# Minibinder changes against flavodoxin

The target was a flavodoxin from Bacteroidota.

Target sequence: MSFRDYICVKAKLMKTAILYASTHGTSEKAAQLLSDKIGNCDLINLRKIKKVDLNDYSKLIIGGSIHMGKMQQRVRSFIEKYQAEIIDKKFALFMCCMDEKQEENQLKSAFPADLQAKAVMVTGIGGEFLFDKMNFLERAMVKKISGSNESVHRLYMDKIEALADAMKQ

Starting binder sequence: NEEEELRRQLEAIADLMIYVFANGGPYDQAVVDRIIRELERFSRLLKRVRGEEIDPEEAFYRAWDIYQFLTQ

Predicted starting complex, target first:
């Protein structure tokens, strides 16, 4: 094995994929923040990509939004299809949840128990609603309910940083 | 015109979702499925009129999150 081959193999062993399913939402922002802190990451939006070659990555970060005890379908479908490959890698799991009262219960049901037991870290990261990033419908909802245009900032930056630190090793 | 139709559908679906959320939230799957079908129709009109895309299921649950946050 040449020195250049050794360097290429080592670089591939350190590459991380961050898989999420949103556009202009909390999961995308969390993925970008994680990528900036970890380095050498590919961001994979499961809303846009149907197939992923996990052989290109030694580390995975997988996250999405959870509602009523169910992780977002695109994230669930990805996990169901690739669970055997995911569990053999170094990986972490995150969920975006705005319901503080149900956060602990929702985290328990967010991902398969086998994945949660093996993940380096499983955590909620909160979320946010940025008025400038809201779509046409979301703005109408805010206006009708509150009568004002307010952004909400409730990302758990300490959790995002802890997840990034755990995955850098 | 299509802009006015878009505004009418926006108002109707926003009002429907607020009514549903105020009356127990998304705990009835038949109701959820109905609203998502209305959002699918709205999404097609929105894309045609303004070139914007929304995911109907994601839009429903983000609207629920917004409602819960603003009414707590």
């Amino acid at each position: 094995m040449s020195f250049r081959d050794y360097i290429c193999v080592k670089a591939k062993l350190m590459k991380t994929a961050i898989l999420y399913a949103s556009t202009h939402g909390t999961s995308e922002k969390a993925a970008q923040l994680l990528s900036d802190k970890i380095g050498n990451c590919d961001l994979i939006n499961l809303r846009k990509i149907k197939k992923v070659d996990l052989n290109d990555y030694s580390k995975l970060i997988i996250g999405g939004s959870i509602h009523m005890g169910k992780m977002q379908q695109r994230v669930r479908s990805f996990i169901e299809k690739y669970q055997a490959e995911i569990i053999d890698k170094k990986f972490a799991l995150f969920m975006c949840c705005m319901d503080e009262k149900q956060e602990e219960n929702q985290l328990k049901s967010a991902f398969p128990a086998d994945l949660q037991a093996k993940a380096v870290m499983v955590t909620g990261i909160g979320g946010e609603f940025l008025f400038d990033k809201m779509n046409f419908l979301e703005r109408a909802m805010v206006k009708k309910i509150s009568g004002s245009n307010e952004s909400v900032h409730r990302l758990y930056m300490d959790k995002i940083e802890a997840l990034a630190d755990a995955m850098k090793q | 015109n299509e802009e006015e139709e878009l505004r009418r559908q926006l108002e109707a679906i926003a009002d429907l979702m607020i009514y549903v959320f105020a009356n127990g939230g998304p705990y009835d799957q038949a109701v959820v499925d109905r609203i998502i079908r209305e959002l699918e129709r709205f999404s097609r009109l929105l894309k045609r009129v303004r070139g914007e895309e929304i995911d109907p299921e994601e839009a429903f649950y983000r609207a629920w999150d917004i409602y819960q946050f603003l009414t707590q």

All structures and binding outcomes were predicted by computation, and none was confirmed experimentally.

## 1. Mutant A14V

The predicted effect of A14V on binding was neutral. In the binder's first helix, alanine had rested against target K144, and the larger valine also reached target M141. However, binder E11 lost its salt bridge to K144, which may have offset the added packing. The starting design remained the parent sequence.

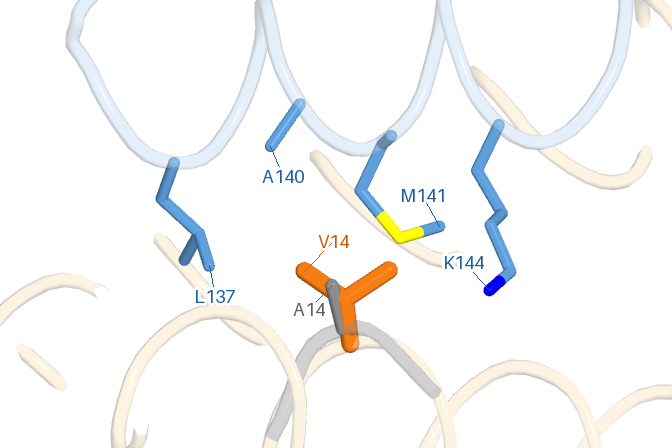
A14V near target M141 and K144, with the old side chain gray, the new one orange and target residues blue. The close-ups each come from a single predicted structure, whose polar contacts are dashed; the discussion ignores those that don't recur across predictions.

## 2. Mutant W64Y+Q68R

W64Y+Q68R rendered the binder more potent in the prediction. In helix 3, tryptophan had only grazed target M68, whereas the smaller tyrosine packed against it. Glutamine had hardly reached target D99, whereas the positively charged arginine formed a salt bridge with it. Either change could have helped, and both entered the parent sequence.

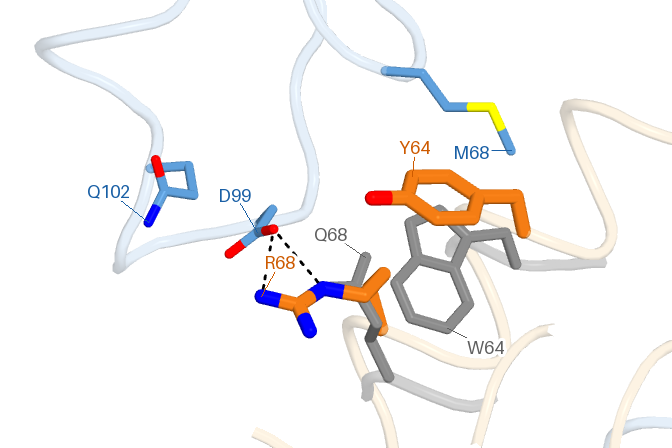
W64Y+Q68R with target M68, D99 and Q102.

## 3. Mutant Y27D+R62I

The modelled grip of Y27D+R62I neither tightened nor loosened. Loop position 27 lost its contact with target M68. In helix 3, isoleucine gave up arginine's salt bridge to target E138 and its contact with F129, but packed against target T23, H24 and E138. New contacts from binder E52 and D65 may also have compensated. Neither change was kept.

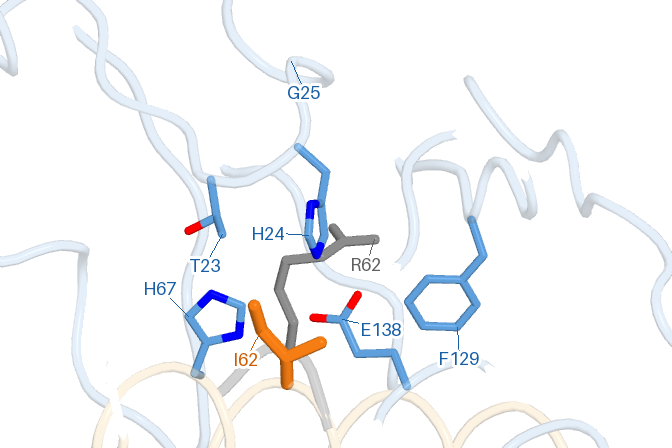
R62I with target T23, H24, F129 and E138.

## 4. Mutant R68M+L70N

For R68M+L70N, the computed verdict was a large loss. No reliable binding pose emerged. Uncharged methionine could not reproduce the salt bridge to target D99, and polar asparagine replaced a loop leucine that had lain against target V142, I145 and S146. The two effects could not be separated, and both changes were dropped.

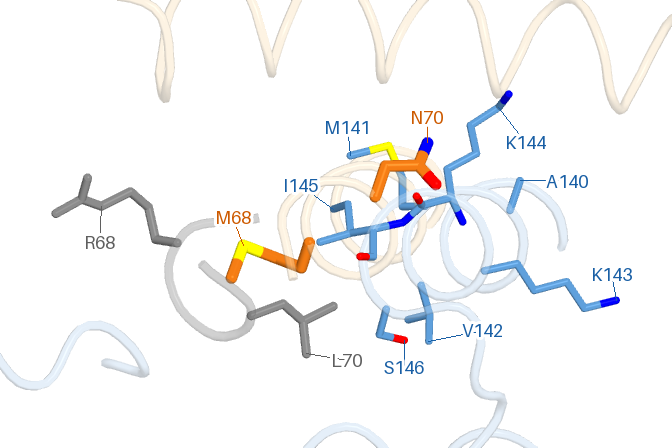
R68M+L70N laid onto the parent's pose, near target V142, I145 and S146.

## 5. Mutant A14V+D15E

A14V+D15E was predicted to perform far worse than the parent sequence. Both helix 1 positions had met target K144, D15 through a salt bridge, but the mutant could not be placed with confidence. Since A14V alone had been neutral in the starting design, the longer glutamate or the combination seemed the likelier cause. Neither change was retained.

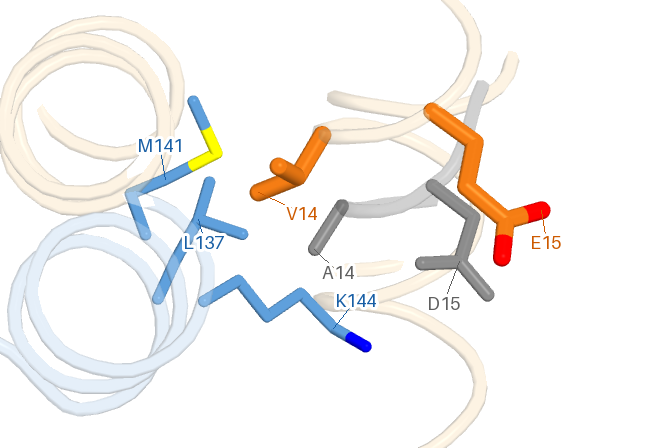
A14V+D15E overlaid on the parent's pose, beside target M141 and K144.

## 6. Mutant Y61E+A63N

Predicted affinity improved with Y61E+A63N. In helix 3, tyrosine had simply packed against target H67. Glutamate kept that contact, hydrogen bonded to H67 through its backbone and made another hydrogen bond to target Q72. Asparagine extended alanine's contact with target M141 to L137. Better polar pairing or fuller packing could have explained the gain, and both changes joined the parent sequence.

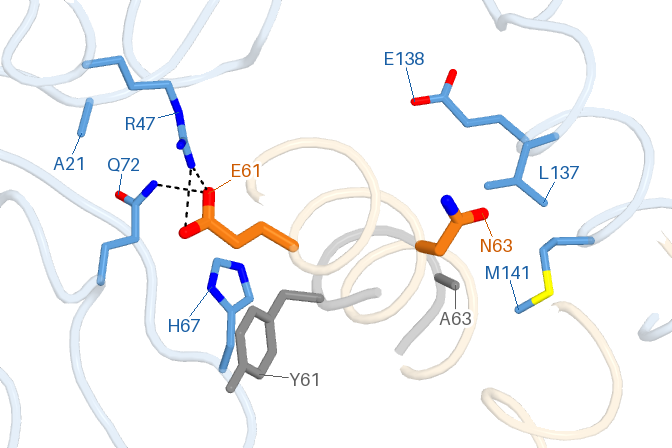
Y61E+A63N with target H67, Q72, L137 and M141.

## 7. Mutant L70G

L70G had a favorable computed effect on binding. Leucine, just past helix 3, had packed against target V142 and I145, while glycine only brushed target M98, E128 and F129. The pose shifted, with binder A14 gaining contact with target A140 and binder L6 leaving target F136. Glycine's small size and flexibility probably let the binder settle differently. The change was carried forward.

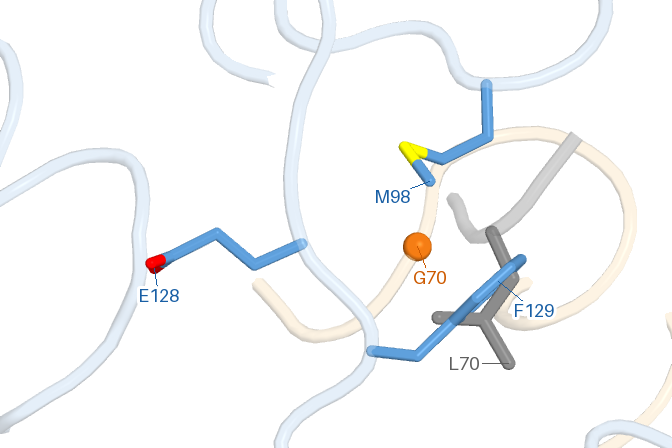
L70G near target M98, E128 and F129, with the old binder laid onto the new pose.

## 8. Mutant E52V+F69K

E52V+F69K made the binder far less potent in the model. No dependable pose was found. Loop residue E52 had made only marginal contact with target F136, but F69 in helix 3 had nestled against target I66, C96, C97 and Q106. Placing a charge in that largely nonpolar site was the more plausible problem, though it was not tested alone. Both changes were discarded.

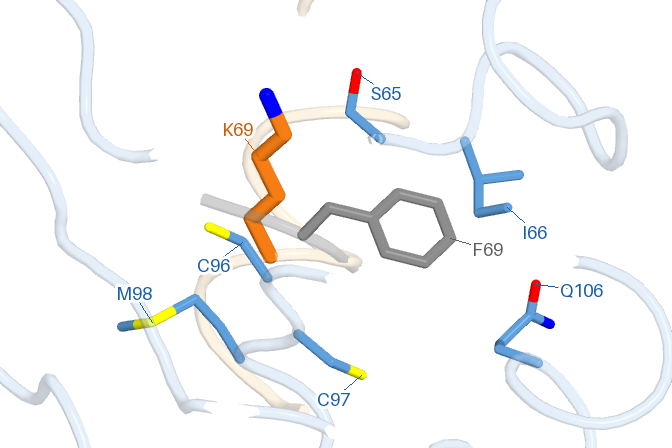
F69K laid onto the parent's pose, among target I66, C96, C97 and Q106.

## 9. Mutant R68K

The predicted grip of R68K loosened sharply. Arginine had formed a salt bridge to target D99, packed against Q102 and Q106, and made backbone hydrogen bonds with M98 and D99. Lysine kept the charge but gave no credible pose, suggesting that arginine's reach and broad guanidinium group mattered. The parent sequence kept arginine.

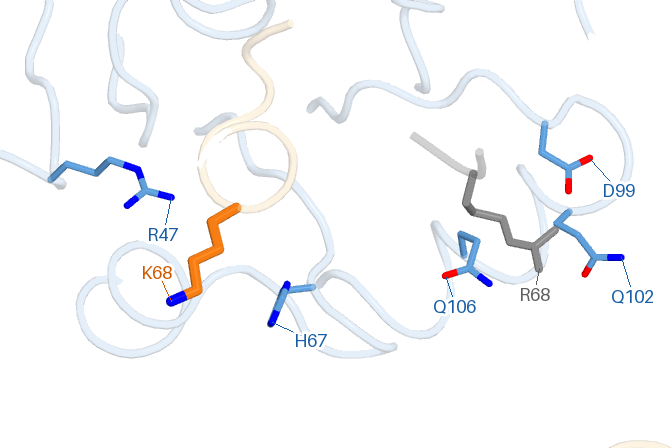
R68K overlaid on the parent's pose, near target D99, Q102 and Q106.

## 10. Mutant F69M

The computed verdict on F69M was a heavy loss. Methionine left the phenylalanine's site at target I66, C96, C97 and Q106 for M98, F129 and V152. The pose moved, and helix 1 lost contacts with target A140, M141 and K144. A flexible hydrophobic chain apparently could not stand in for the rigid ring, so F69 stayed.

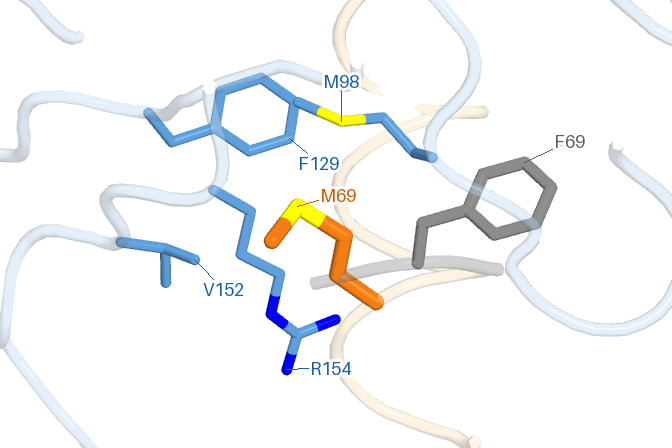
F69M near target M98, F129 and V152, with the old binder laid onto the new pose.

## 11. Mutant F21P

In the prediction, F21P fell far behind the parent sequence. Phenylalanine had packed against target M141, while proline made no lasting contact. Binder A14 and I18 also lost contacts, consistent with proline, which lacks a backbone hydrogen bond donor, disturbing helix 1. The change was rejected.

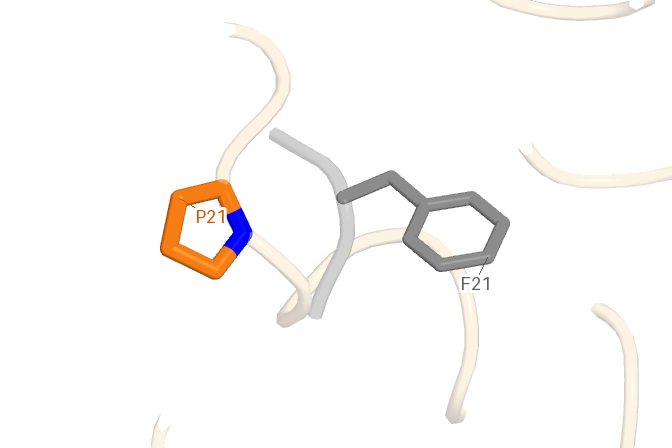
F21P, with the old binder laid onto the new pose and no target residue close enough to draw.

## 12. Mutant Y27F

Predicted affinity was severely compromised by Y27F. Removing just a hydroxyl group left no trustworthy pose, although this loop tyrosine had no stable target contact in the parent sequence. Aspartate had also been tolerated here in an earlier double mutant. The contacts did not explain the result, and Y27 was kept.

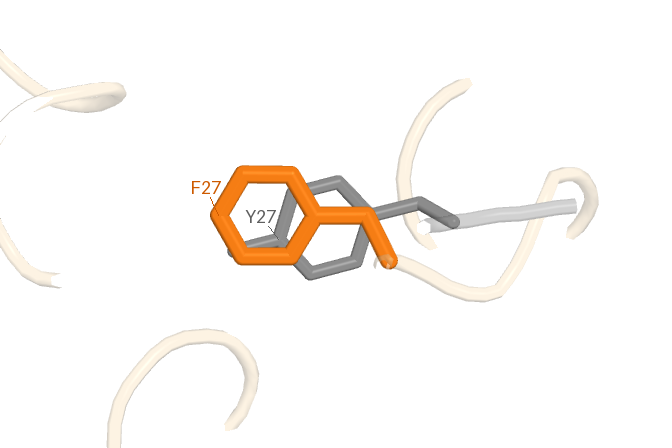
Y27F laid onto the parent's pose, with no target residue close enough to draw.

## 13. Mutant A59F+F69Y

The modelled effect of A59F+F69Y was strongly unfavorable. The mutant had no convincing pose. In helix 3, a bulky ring replaced an alanine that had skimmed target L137, and position 69 gained a hydroxyl where it had faced target I66, C96 and C97. Crowding at either site could have been responsible. Neither change was adopted.

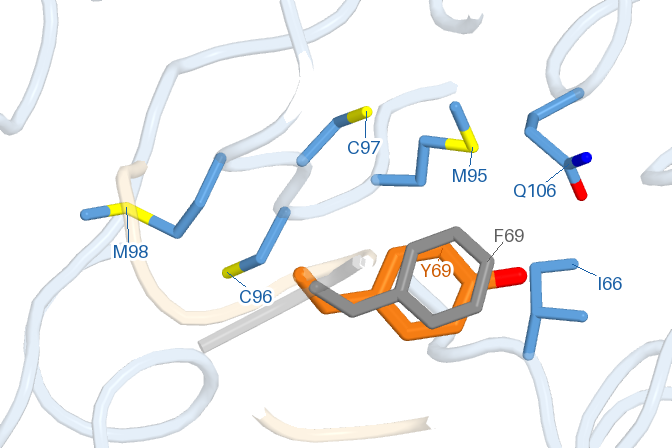
F69Y overlaid on the parent's pose, near target I66, C96, C97 and Q106.

## 14. Mutant R62K

R62K left the binder much less potent in the calculation. Arginine had packed against target E138 and formed a salt bridge that the shorter lysine failed to make. Binder F60 also lost contact with target M68. Since isoleucine had been tolerated in an earlier double mutant while packing against E138, losing both packing and charge pairing may have been the problem. R62 was retained.

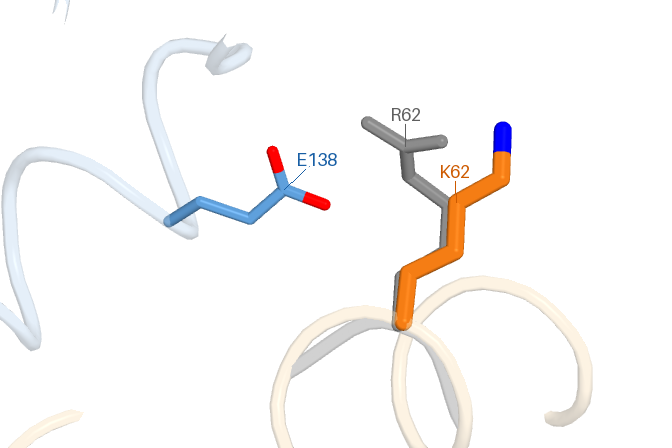
R62K beside target E138, with the old binder laid onto the new pose.

## 15. Mutant Q72T

The computed grip of Q72T was about the same as before. The binder's terminal glutamine had hydrogen bonded to target S65, whereas the shorter threonine only grazed S65 and its surroundings. Binder T71 gained contacts with target E128, F129 and M134, perhaps making up the difference. The parent sequence was unchanged.

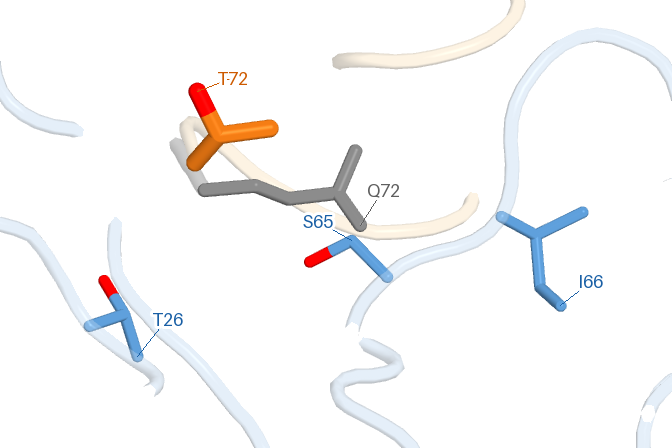
Q72T with target T26, S65 and I66.

## 16. Mutant N63D+Q72E

N63D+Q72E was judged a large predicted loss. Binder N63 had packed against target E138 and M141, and binder Q72 had bonded to target S65. With both amides turned into acids, no reliable pose remained. Repulsion between the new aspartate and E138 was a plausible but unisolated cause. Both changes were dropped.

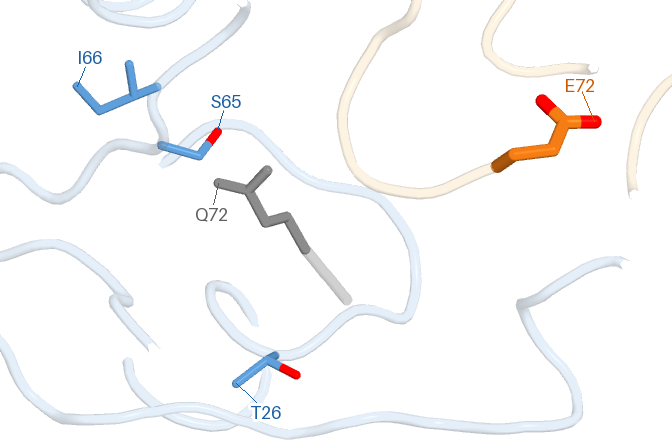
Q72E laid onto the parent's pose, near target T26, S65 and I66.

## 17. Mutant E61L+Y67W

Against the target, E61L+Y67W was predicted to do worse than the parent sequence. In helix 3, leucine kept glutamate's packing against target M68 but could not hydrogen bond to target H67, and binder D65 lost its bond to H67 too. Tryptophan touched target M141 and I145 as tyrosine had. This pointed toward the lost polar contacts, without clearing Y67W. Neither change was kept.

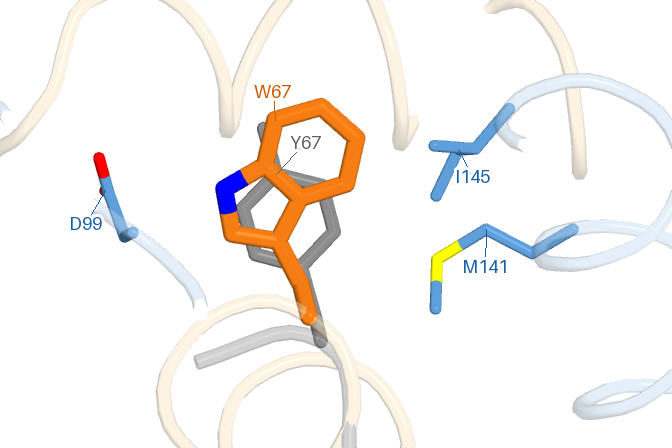
Y67W with target D99, M141 and I145.

## Final design and target preferences

The best design carried Y61E+A63N+W64Y+Q68R+L70G. It was predicted to bind far better than the starting design, with a confidently modelled interface.

Final binder sequence: NEEEELRRQLEAIADLMIYVFANGGPYDQAVVDRIIRELERFSRLLKRVRGEEIDPEEAFERNYDIYRFGTQ

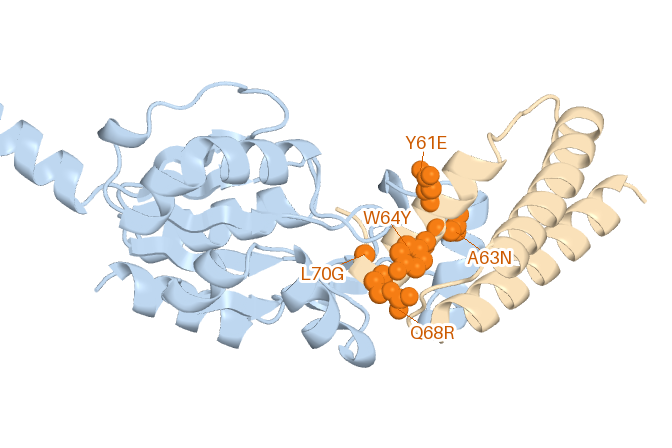
The final complex, with the target pale blue, the binder pale orange and side chains that differ from the start as orange spheres.

The predictions favored broad nonpolar coverage of the target surface formed by F136, L137, A140, M141 and I145. Binder L10, A14, M17, I18, F21, F42, L46, I66 and Y67 supplied it, while F60 and Y64 covered target M68.

Around that surface, the models favored acidic binder residues at 11 and 15 facing target K144, and hydrogen bonding groups at 61 and 65 facing target H67. In the final pose, they preferred arginine at binder positions 62 and 68, paired with target E138 and D99. They also preferred phenylalanine at 69 against target C96 and C97, followed by glycine at 70.

They disfavored lysine in place of either arginine, methionine at 69, proline at 21 and, for unclear reasons, phenylalanine at 27. On weaker evidence from paired changes, they also argued against lysine or tyrosine at 69, glutamate at 15, leucine at 61 and an acid at 63 beside target E138.